The surface this antibody covers lies on a Trm112 family protein from Gammaproteobacteria. It takes in a helix and neighbouring strands, an acidic loop, and the target's C-terminal tail. The structures and rankings here come from computation rather than experiment, so every statement about binding is a prediction.

Target sequence: MDPRLLEILCCPITRRPLQELKSEVLDRVNKAIASGKVRNHGGAEIHESLAGALVTTDGDLVYPVRDGVPVLLEEECIHWAAFND

Starting antibody Fv: VH: QVQLQESGPGLVAPSQSLSITCTVSGFSLTDYRVNWVRQPPGKGLEWLGMIGSDRKNYYNSALKSRLSISKDNSKSQVFLKMNSLHTDDTARYYCARVDYFGLAYWGQGTTVTVSS VL: DIVLTQSPASLSASVGETVTITCRASGNIEWTLAWYQQKQGKSPQLLVYYADILDDGVPSRFSGSGSGTQYSLKINSLQPDDFGSYYCQHTNSSSGTFGGGTKLEIK

Predicted complex (target, then binder):
Amino acid sequence: MDPRLLEILCCPITRRPLQELKSEVLDRVNKAIASGKVRNHGGAEIHESLAGALVTTDGDLVYPVRDGVPVLLEEECIHWAAFND
Amino acid sequence: QVQLQESGPGLVAPSQSLSITCTVSGFSLTDYRVNWVRQPPGKGLEWLGMIGSDRKNYYNSALKSRLSISKDNSKSQVFLKMNSLHTDDTARYYCARVDYFGLAYWGQGTTVTVSS
Amino acid sequence: DIVLTQSPASLSASVGETVTITCRASGNIEWTLAWYQQKQGKSPQLLVYYADILDDGVPSRFSGSGSGTQYSLKINSLQPDDFGSYYCQHTNSSSGTFGGGTKLEIK
Repeated sequence: MDPRLLEILCCPITRRPLQELKSEVLDRVNKAIASGKVRNHGGAEIHESLAGALVTTDGDLVYPVRDGVPVLLEEECIHWAAFND
Repeated sequence: QVQLQESGPGLVAPSQSLSITCTVSGFSLTDYRVNWVRQPPGKGLEWLGMIGSDRKNYYNSALKSRLSISKDNSKSQVFLKMNSLHTDDTARYYCARVDYFGLAYWGQGTTVTVSS
Repeated sequence: DIVLTQSPASLSASVGETVTITCRASGNIEWTLAWYQQKQGKSPQLLVYYADILDDGVPSRFSGSGSGTQYSLKINSLQPDDFGSYYCQHTNSSSGTFGGGTKLEIK
């Protein structure tokens, strides 16, 4: 993703900065998706693996990137830091 | 340069309150969670609690009635308060920043001795 | 509340040996586990997060594994610098509970 785009993007819920999710962590998110345990904020089950994602700097909220486009909608995020709460 | 530094009273009498300040630099407290951890002499690490970037607080359930964590984002400071001290509260107290789901940056810690 | 039970509490080993330290959780924590090294008189240092992801700069002779309630840290080909204490921690947005620690001594 273009780093200059990341500088202007923010989380629609918290307004915190976003960064690209590290590939190793994305693999963990995708493993969780494959287990059937992941729902987004809007309550929808997530069935397809993510090709990429953005995350808040504190690691809490994950937003999918689809076809190179960040999906910055409140209902689409995953509450990743709270996943095993 | 991410840094955290604890500052505390050194010696405190039993039944009194402990106040420790964690001063941070190189990052904004609005963007990261900060944890408090202590270590009694010769013993293991004990998690005390954390304050989130959104000011939500979580505490070790065994200590919750005596603990308070707060922060001042503009001063880059996180505060730990513990009431009703016992000699068992003698420990080195650390603050640490969460990087992903691990405590990647730690202060040096400050030693607090609870003694008459 | 999740309780982490670490074993062994202490371990003696020689340079060049391979050691394994275990951490058992009282309930399913599904990879939300970190490992720390603490050398005498120093602050803890993160080694592994998410059970098996090495922190930047950690030598590849360290590896984490496990799922559910059972987790391990493996150290291949021990070096003199590896002796110290090791802690597991359950980490999520609301908790940070540590295991009791394992002291690794040179022999």

Numbering runs sequentially along each chain. Antibody residues are labelled heavy or light, and the partners they touch always belong to the target. Each round is compared with the reference, the best design so far.

Q: In the first loop of the heavy chain, Arg33 hydrogen-bonds to the backbone of target Asp58, while light Asn92 hydrogen-bonds to Asp85. What comes of heavy Arg33Lys + light Asn92Ser?

A: The pair ranks better and becomes the reference. Heavy Lys33 lies against Asp58 and forms a salt bridge with Asp60, while light Ser92 only grazes the tail. Lysine plausibly places its charge well for this acidic loop, though neither replacement is tested alone.

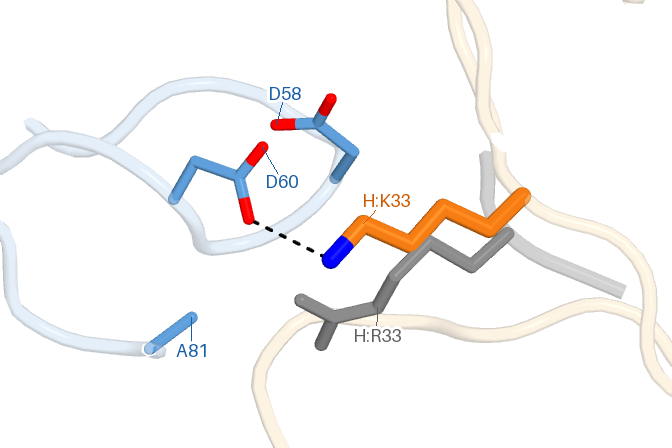
Heavy Arg33Lys near target Asp58, Asp60 and Ala81, with the old side chain gray, the new one orange and target residues blue. The close-ups each come from a single predicted structure, whose polar contacts are dashed; the description keeps to bonds found in a majority of the models.

Q: Heavy Thr30 and Asp31 make backbone hydrogen bonds to Arg16 and Thr57 respectively, heavy Tyr32 rests on Thr57, and light framework Tyr49 brushes Lys22 and Val25. How does heavy Thr30Ile + Asp31Gly + Tyr32Val + light Tyr49Phe fare?

A: It ranks far worse. The antibody repositions, with light Phe49 meeting Arg28 and the three heavy residues all but leaving the target. Losing that loop's hold is a likely cause.

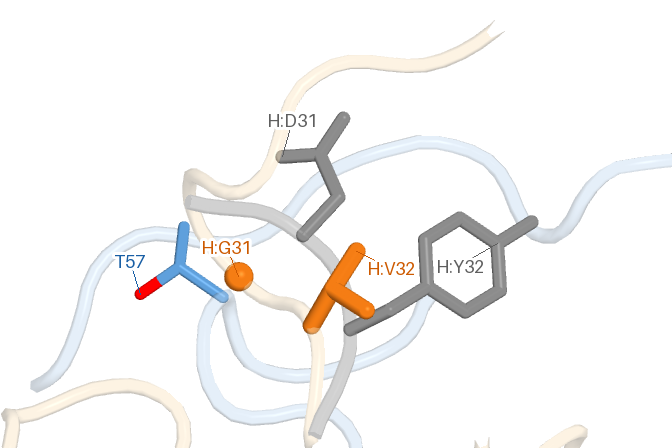
Heavy Asp31Gly + Tyr32Val near target Thr57, with the earlier binder superimposed on the variant's pose.

Q: Heavy Ser53 bonds to Arg16 and Asp58. Light Trp31 contacts Arg28, Trp80 and Phe83, light Ile53 covers Glu24 and Val25, and light Ser92 skims the tail. What about heavy Ser53Asp + light Trp31Leu + Ile53Arg + Ser92Asp?

A: This combination ranks far worse. It yields no reliable pose, so contacts cannot explain the result. Placing carboxylates near target Asp58 and Asp85 could be costly, as could removing the indole.

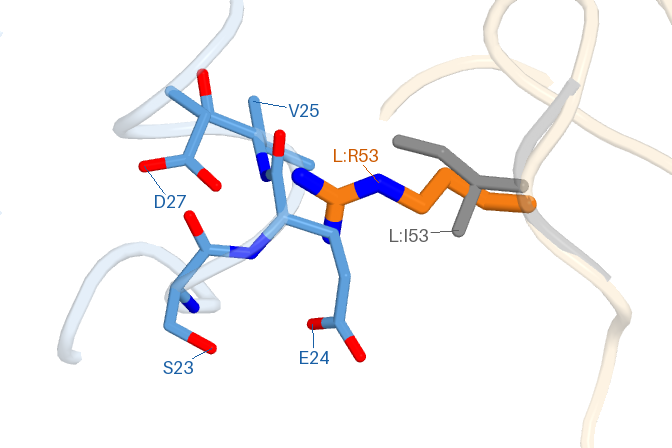
Light Ile53Arg near target Ser23, Glu24, Val25 and Asp27, with the variant superimposed on the earlier pose.

Q: Heavy Thr30 bonds to Arg16 through backbone, and heavy Gly52 has no lasting partner. Heavy Val98 just reaches Thr57, as light Thr32 does Asn84. Where does heavy Thr30Ala + Gly52Leu + Val98Leu + light Thr32Asp land?

A: It ranks better, and all four replacements carry forward. Light Asp32 sits against Asn84 and hydrogen-bonds to it, a natural pairing of carboxylate and amide that may contribute. Heavy Ala30 keeps the backbone bond, and neither leucine makes lasting target contact.

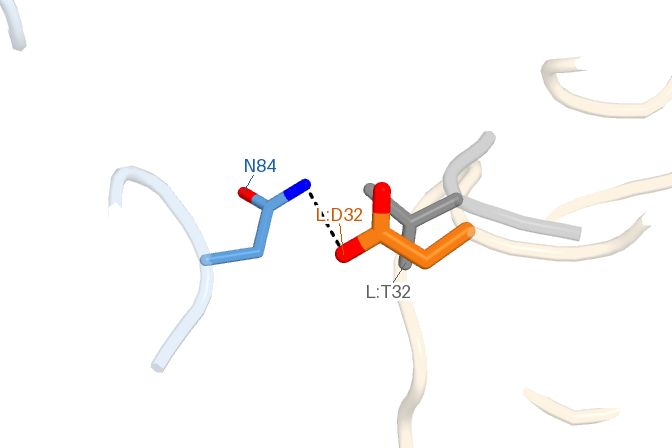
Light Thr32Asp beside target Asn84.

Q: Light Asp56 forms a salt bridge with Lys22, and light Ser93 touches Ala82 and bonds to Asp85. What follows from light Asp56Ser + Ser93Thr?

A: The ranking is about level, so the reference stays. The salt bridge disappears, while light Thr93 keeps the Asp85 bond and covers more of the tail. The changes may offset each other, or both may matter little.

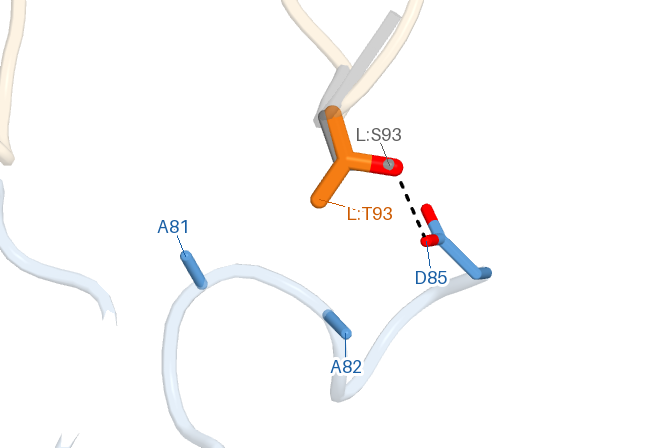
Light Ser93Thr beside target Ala81, Ala82 and Asp85.

Q: Heavy Asp31 touches Pro17 and bonds through backbone to Thr57 and Asp58, with heavy Tyr32 against Thr57. Light Glu30 meets Asn84, and light Trp31 spans Arg28 and the tail. How about heavy Asp31Tyr + Tyr32Trp + light Glu30Asp + Trp31Leu?

A: The result ranks far worse. The larger heavy rings still reach the target, but the backbone bond to Asp58 goes. Light Asp30 only brushes Asn84, and light Leu31 retains just Arg28. Leucine probably cannot replace an indole against target Trp80 and Phe83.

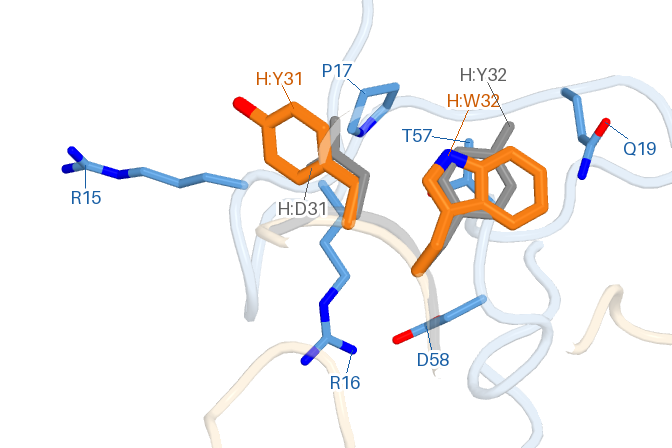
Heavy Asp31Tyr + Tyr32Trp near target Arg15, Arg16, Pro17, Gln19, Thr57 and Asp58.

Q: Heavy Tyr32 leans on Thr57, and light Ser92 is in faint contact with Asp85. What does heavy Tyr32Phe + light Ser92Asp do?

A: It ranks worse. Heavy Phe32 still meets Thr57, but light Asp92 loses touch with the target, and light Glu30 and Trp31 leave Asn84. Repulsion from the acidic tail is possible, as is a cost from the missing hydroxyl.

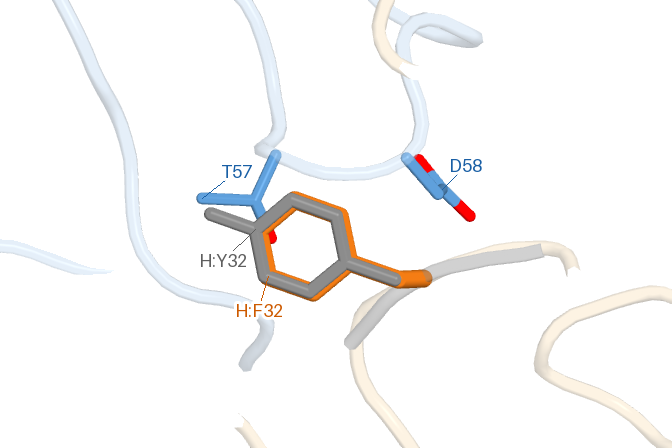
Heavy Tyr32Phe near target Thr57 and Asp58.

Q: Heavy Asn57 has no regular target partner, and heavy Phe101, in the third loop, grazes Lys22. What happens with heavy Asn57Thr + Phe101Tyr?

A: This version ranks better and takes over as the reference. Heavy Tyr101 settles against Lys22, while heavy Thr57 stays off the target. A ring with a polar tip suits lysine's hydrocarbon stem and charged end, though an indirect contribution from the threonine remains possible.

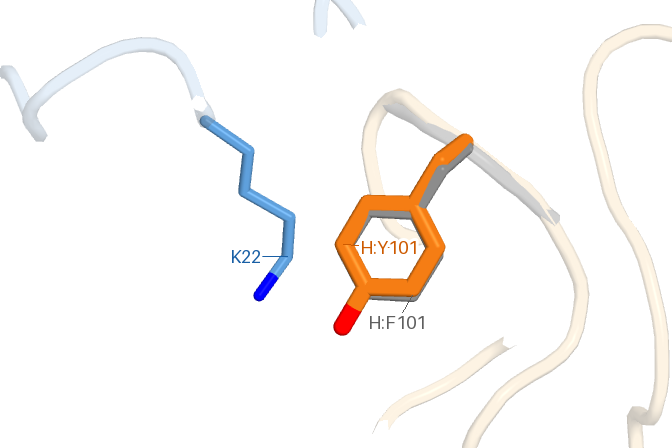
Heavy Phe101Tyr beside target Lys22.

Q: Heavy Tyr32 contacts Thr57, heavy Lys33 holds Asp58 and Asp60, heavy Tyr101 meets Lys22, and light Ile29 skims Asn84. How does heavy Tyr32Leu + Lys33Asn + Tyr101Gln + light Ile29Asn compare?

A: Far worse is where it ranks. Heavy Leu32 touches Thr57 and Asp58, but the other new residues make little or no contact. The Asp60 salt bridge vanishes, along with backbone bonds from heavy Ala30 and Asp31, suggesting that the whole loop loosens.

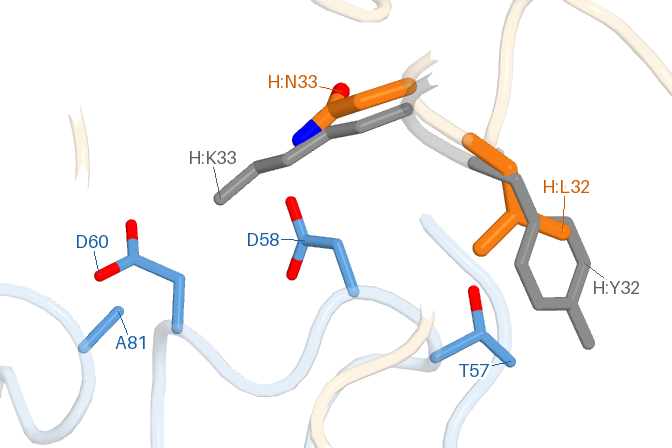
Heavy Lys33Asn + Tyr32Leu near target Thr57, Asp58, Asp60 and Ala81.

Q: Heavy Asp54 only brushes Arg16, and light Tyr49 does the same to Lys22 and Val25. What is the effect of heavy Asp54Ser + light Tyr49Phe?

A: The design ranks far worse. Heavy Ser54 bonds to Asp85 and light Phe49 lies against Lys22, yet light Trp31 loses Phe83 and Asn84. A disturbed tail may outweigh the new contacts. The same light replacement appears in round two, making it a suspect.

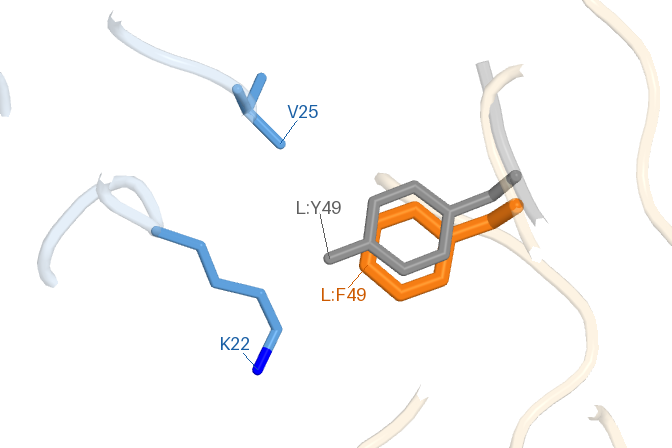
Light Tyr49Phe near target Lys22 and Val25.

Q: Heavy Asp31 holds Pro17, Thr57 and Asp58. Heavy Tyr100 nestles among Leu21, Lys22, Val25 and Val55 and bonds to the Lys22 backbone. What of heavy Asp31Gln + Tyr100Asp?

A: The pair ranks far worse, with no trustworthy pose to inspect. A short, charged side chain is presumably a poor match for that largely hydrophobic patch.

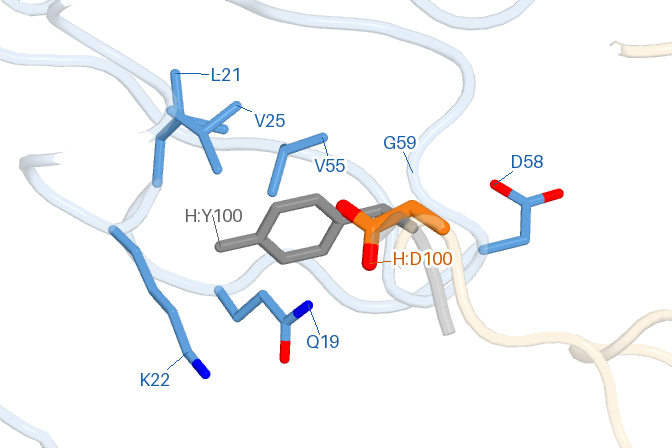
Heavy Tyr100Asp near target Gln19, Leu21, Lys22, Val25, Val55, Asp58 and Gly59.

Q: Heavy Lys33 grips Asp58 and Asp60, heavy Thr57 has no partner, heavy Tyr101 touches Lys22, and light Glu30 touches Asn84. How does heavy Lys33Arg + Thr57Asn + Tyr101Asn + light Glu30Lys turn out?

A: It ranks far worse. Light Lys30 bonds to the Phe83 backbone, but heavy Arg33 lacks the salt bridge, and neither new asparagine holds the target. Together with round one, this suggests that positive charge alone is insufficient at heavy 33.

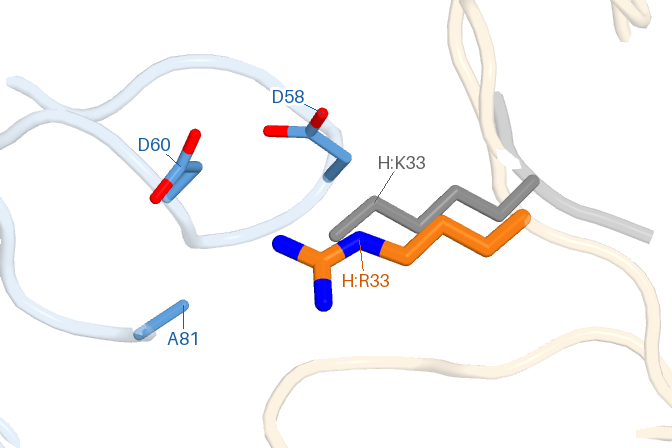
Heavy Lys33Arg near target Asp58, Asp60 and Ala81.

Q: Heavy Ser53 fits against Arg16 and Asp58, bonding to the latter, and light Asp55 makes no lasting contact. What results from heavy Ser53Thr + light Asp55Asn?

A: The variant ranks worse. Heavy Thr53 hydrogen-bonds to both target residues, though it no longer nests against Arg16, and light Asn55 stays clear. These contacts do not readily explain the drop.

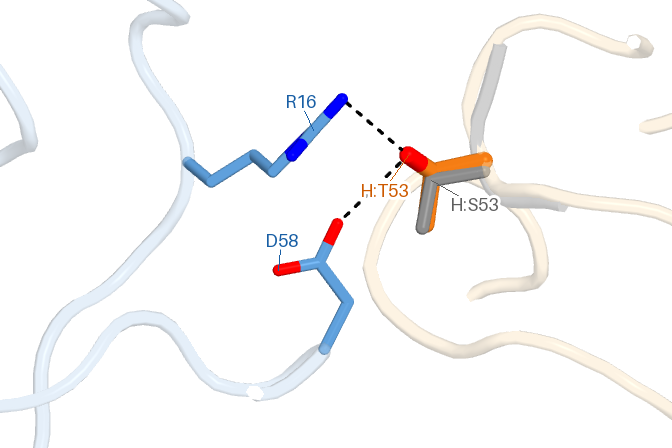
Heavy Ser53Thr beside target Arg16 and Asp58.

Q: Heavy Tyr32 rests on Thr57, and light Asp32 bonds to Asn84. Where does heavy Tyr32Phe + light Asp32Thr stand?

A: It ranks worse than the reference. Both residues keep their partners, but the hydrogen bond from light 32 is gone, and heavy Tyr101 leaves Lys22. That fits a useful role for the aspartate, although the phenylalanine also features in round seven's decline.

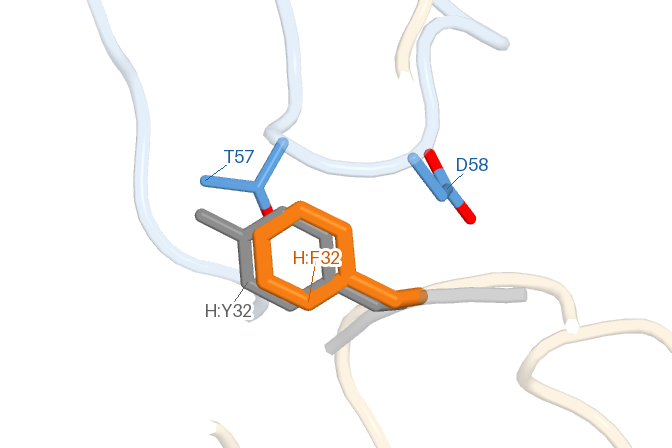
Heavy Tyr32Phe beside target Thr57 and Asp58.

Q: Heavy Tyr100 covers the patch around Leu21, and light Glu30 lies against Asn84. What does heavy Tyr100Glu + light Glu30Val bring?

A: A design that ranks far worse. Heavy Glu100 bonds to Gln19 and abandons the hydrophobic contacts, probably a poor trade. Light Val30 loses the target, and light Asp32 gives up its Asn84 bond and sits near the like-charged Asp85.

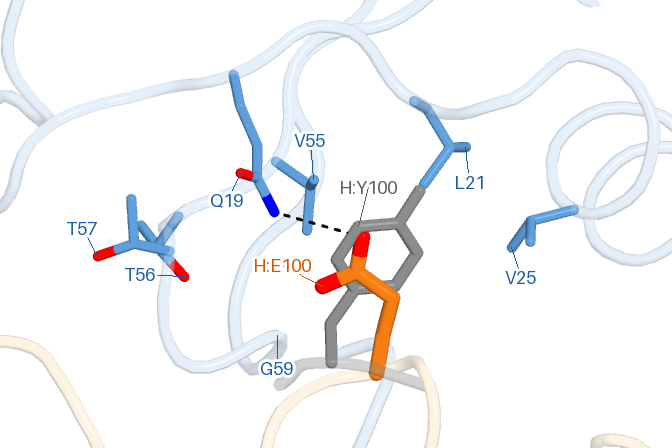
Heavy Tyr100Glu near target Gln19, Leu21, Val25, Val55, Thr56, Thr57 and Gly59.

Q: Heavy Tyr32 meets Thr57, heavy Asp54 skims Arg16, heavy Tyr100 occupies its patch, and light Ile53 covers Glu24 and Val25. How does heavy Tyr32Phe + Asp54Phe + Tyr100Ile + light Ile53Met fare?

A: It ranks far worse, and no dependable pose emerges. Isoleucine is hydrophobic but lacks tyrosine's ring and hydroxyl, which may matter, though the other replacements could share the blame.

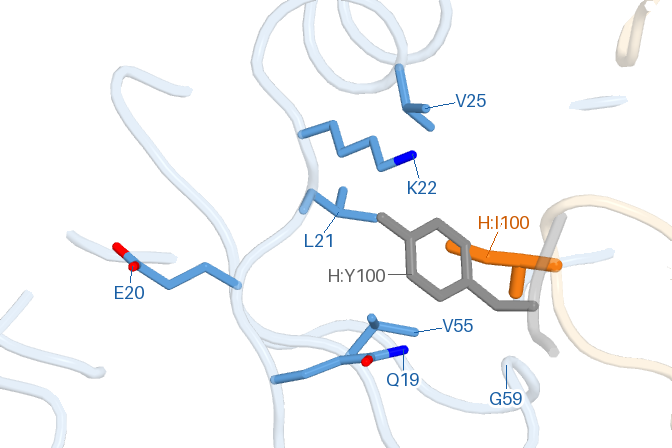
Heavy Tyr100Ile near target Gln19, Glu20, Leu21, Lys22, Val25, Val55 and Gly59.

The best design overall is the reference from round eight, which ranks far better than the start and has a confidently predicted interface. It carries heavy Thr30Ala + Arg33Lys + Gly52Leu + Asn57Thr + Val98Leu + Phe101Tyr + light Thr32Asp + Asn92Ser.

Final sequence: VH: QVQLQESGPGLVAPSQSLSITCTVSGFSLADYKVNWVRQPPGKGLEWLGMILSDRKTYYNSALKSRLSISKDNSKSQVFLKMNSLHTDDTARYYCARLDYYGLAYWGQGTTVTVSS VL: DIVLTQSPASLSASVGETVTITCRASGNIEWDLAWYQQKQGKSPQLLVYYADILDDGVPSRFSGSGSGTQYSLKINSLQPDDFGSYYCQHTSSSSGTFGGGTKLEIK

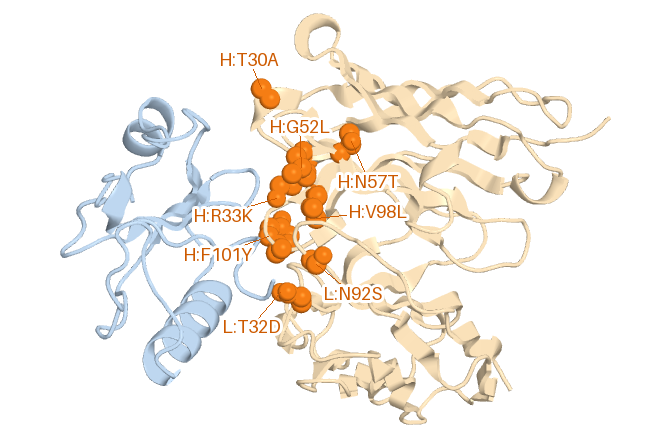
The final complex, with the target pale blue, the binder pale orange and side chains that differ from the start shown as orange spheres.

Because replacements always come in groups, the preferences at single positions are inferences. The predictions favor aromatic cover on both sides of the target's helix: heavy Tyr100 against Leu21, Val25 and Val55, heavy Tyr101 beside Lys22, and light Trp31 and Tyr50 around Arg28 and Trp80. At the acidic loop, they favor heavy Lys33 reaching Asp60, a small hydroxyl side chain at heavy Ser53, and heavy Ala30, Asp31 and Tyr32 keeping their hold on Arg16, Thr57 and Asp58. At the tail, they favor light Asp32 bonding to Asn84 and a hydroxyl at light 93 for Asp85.

They disfavor designs that put acids at heavy 100, heavy 53 or light 92, shrink light Trp31, or strip the hydroxyl from heavy Tyr32 or light Tyr49. A new hydrogen bond is not expected to pay for lost aromatic packing.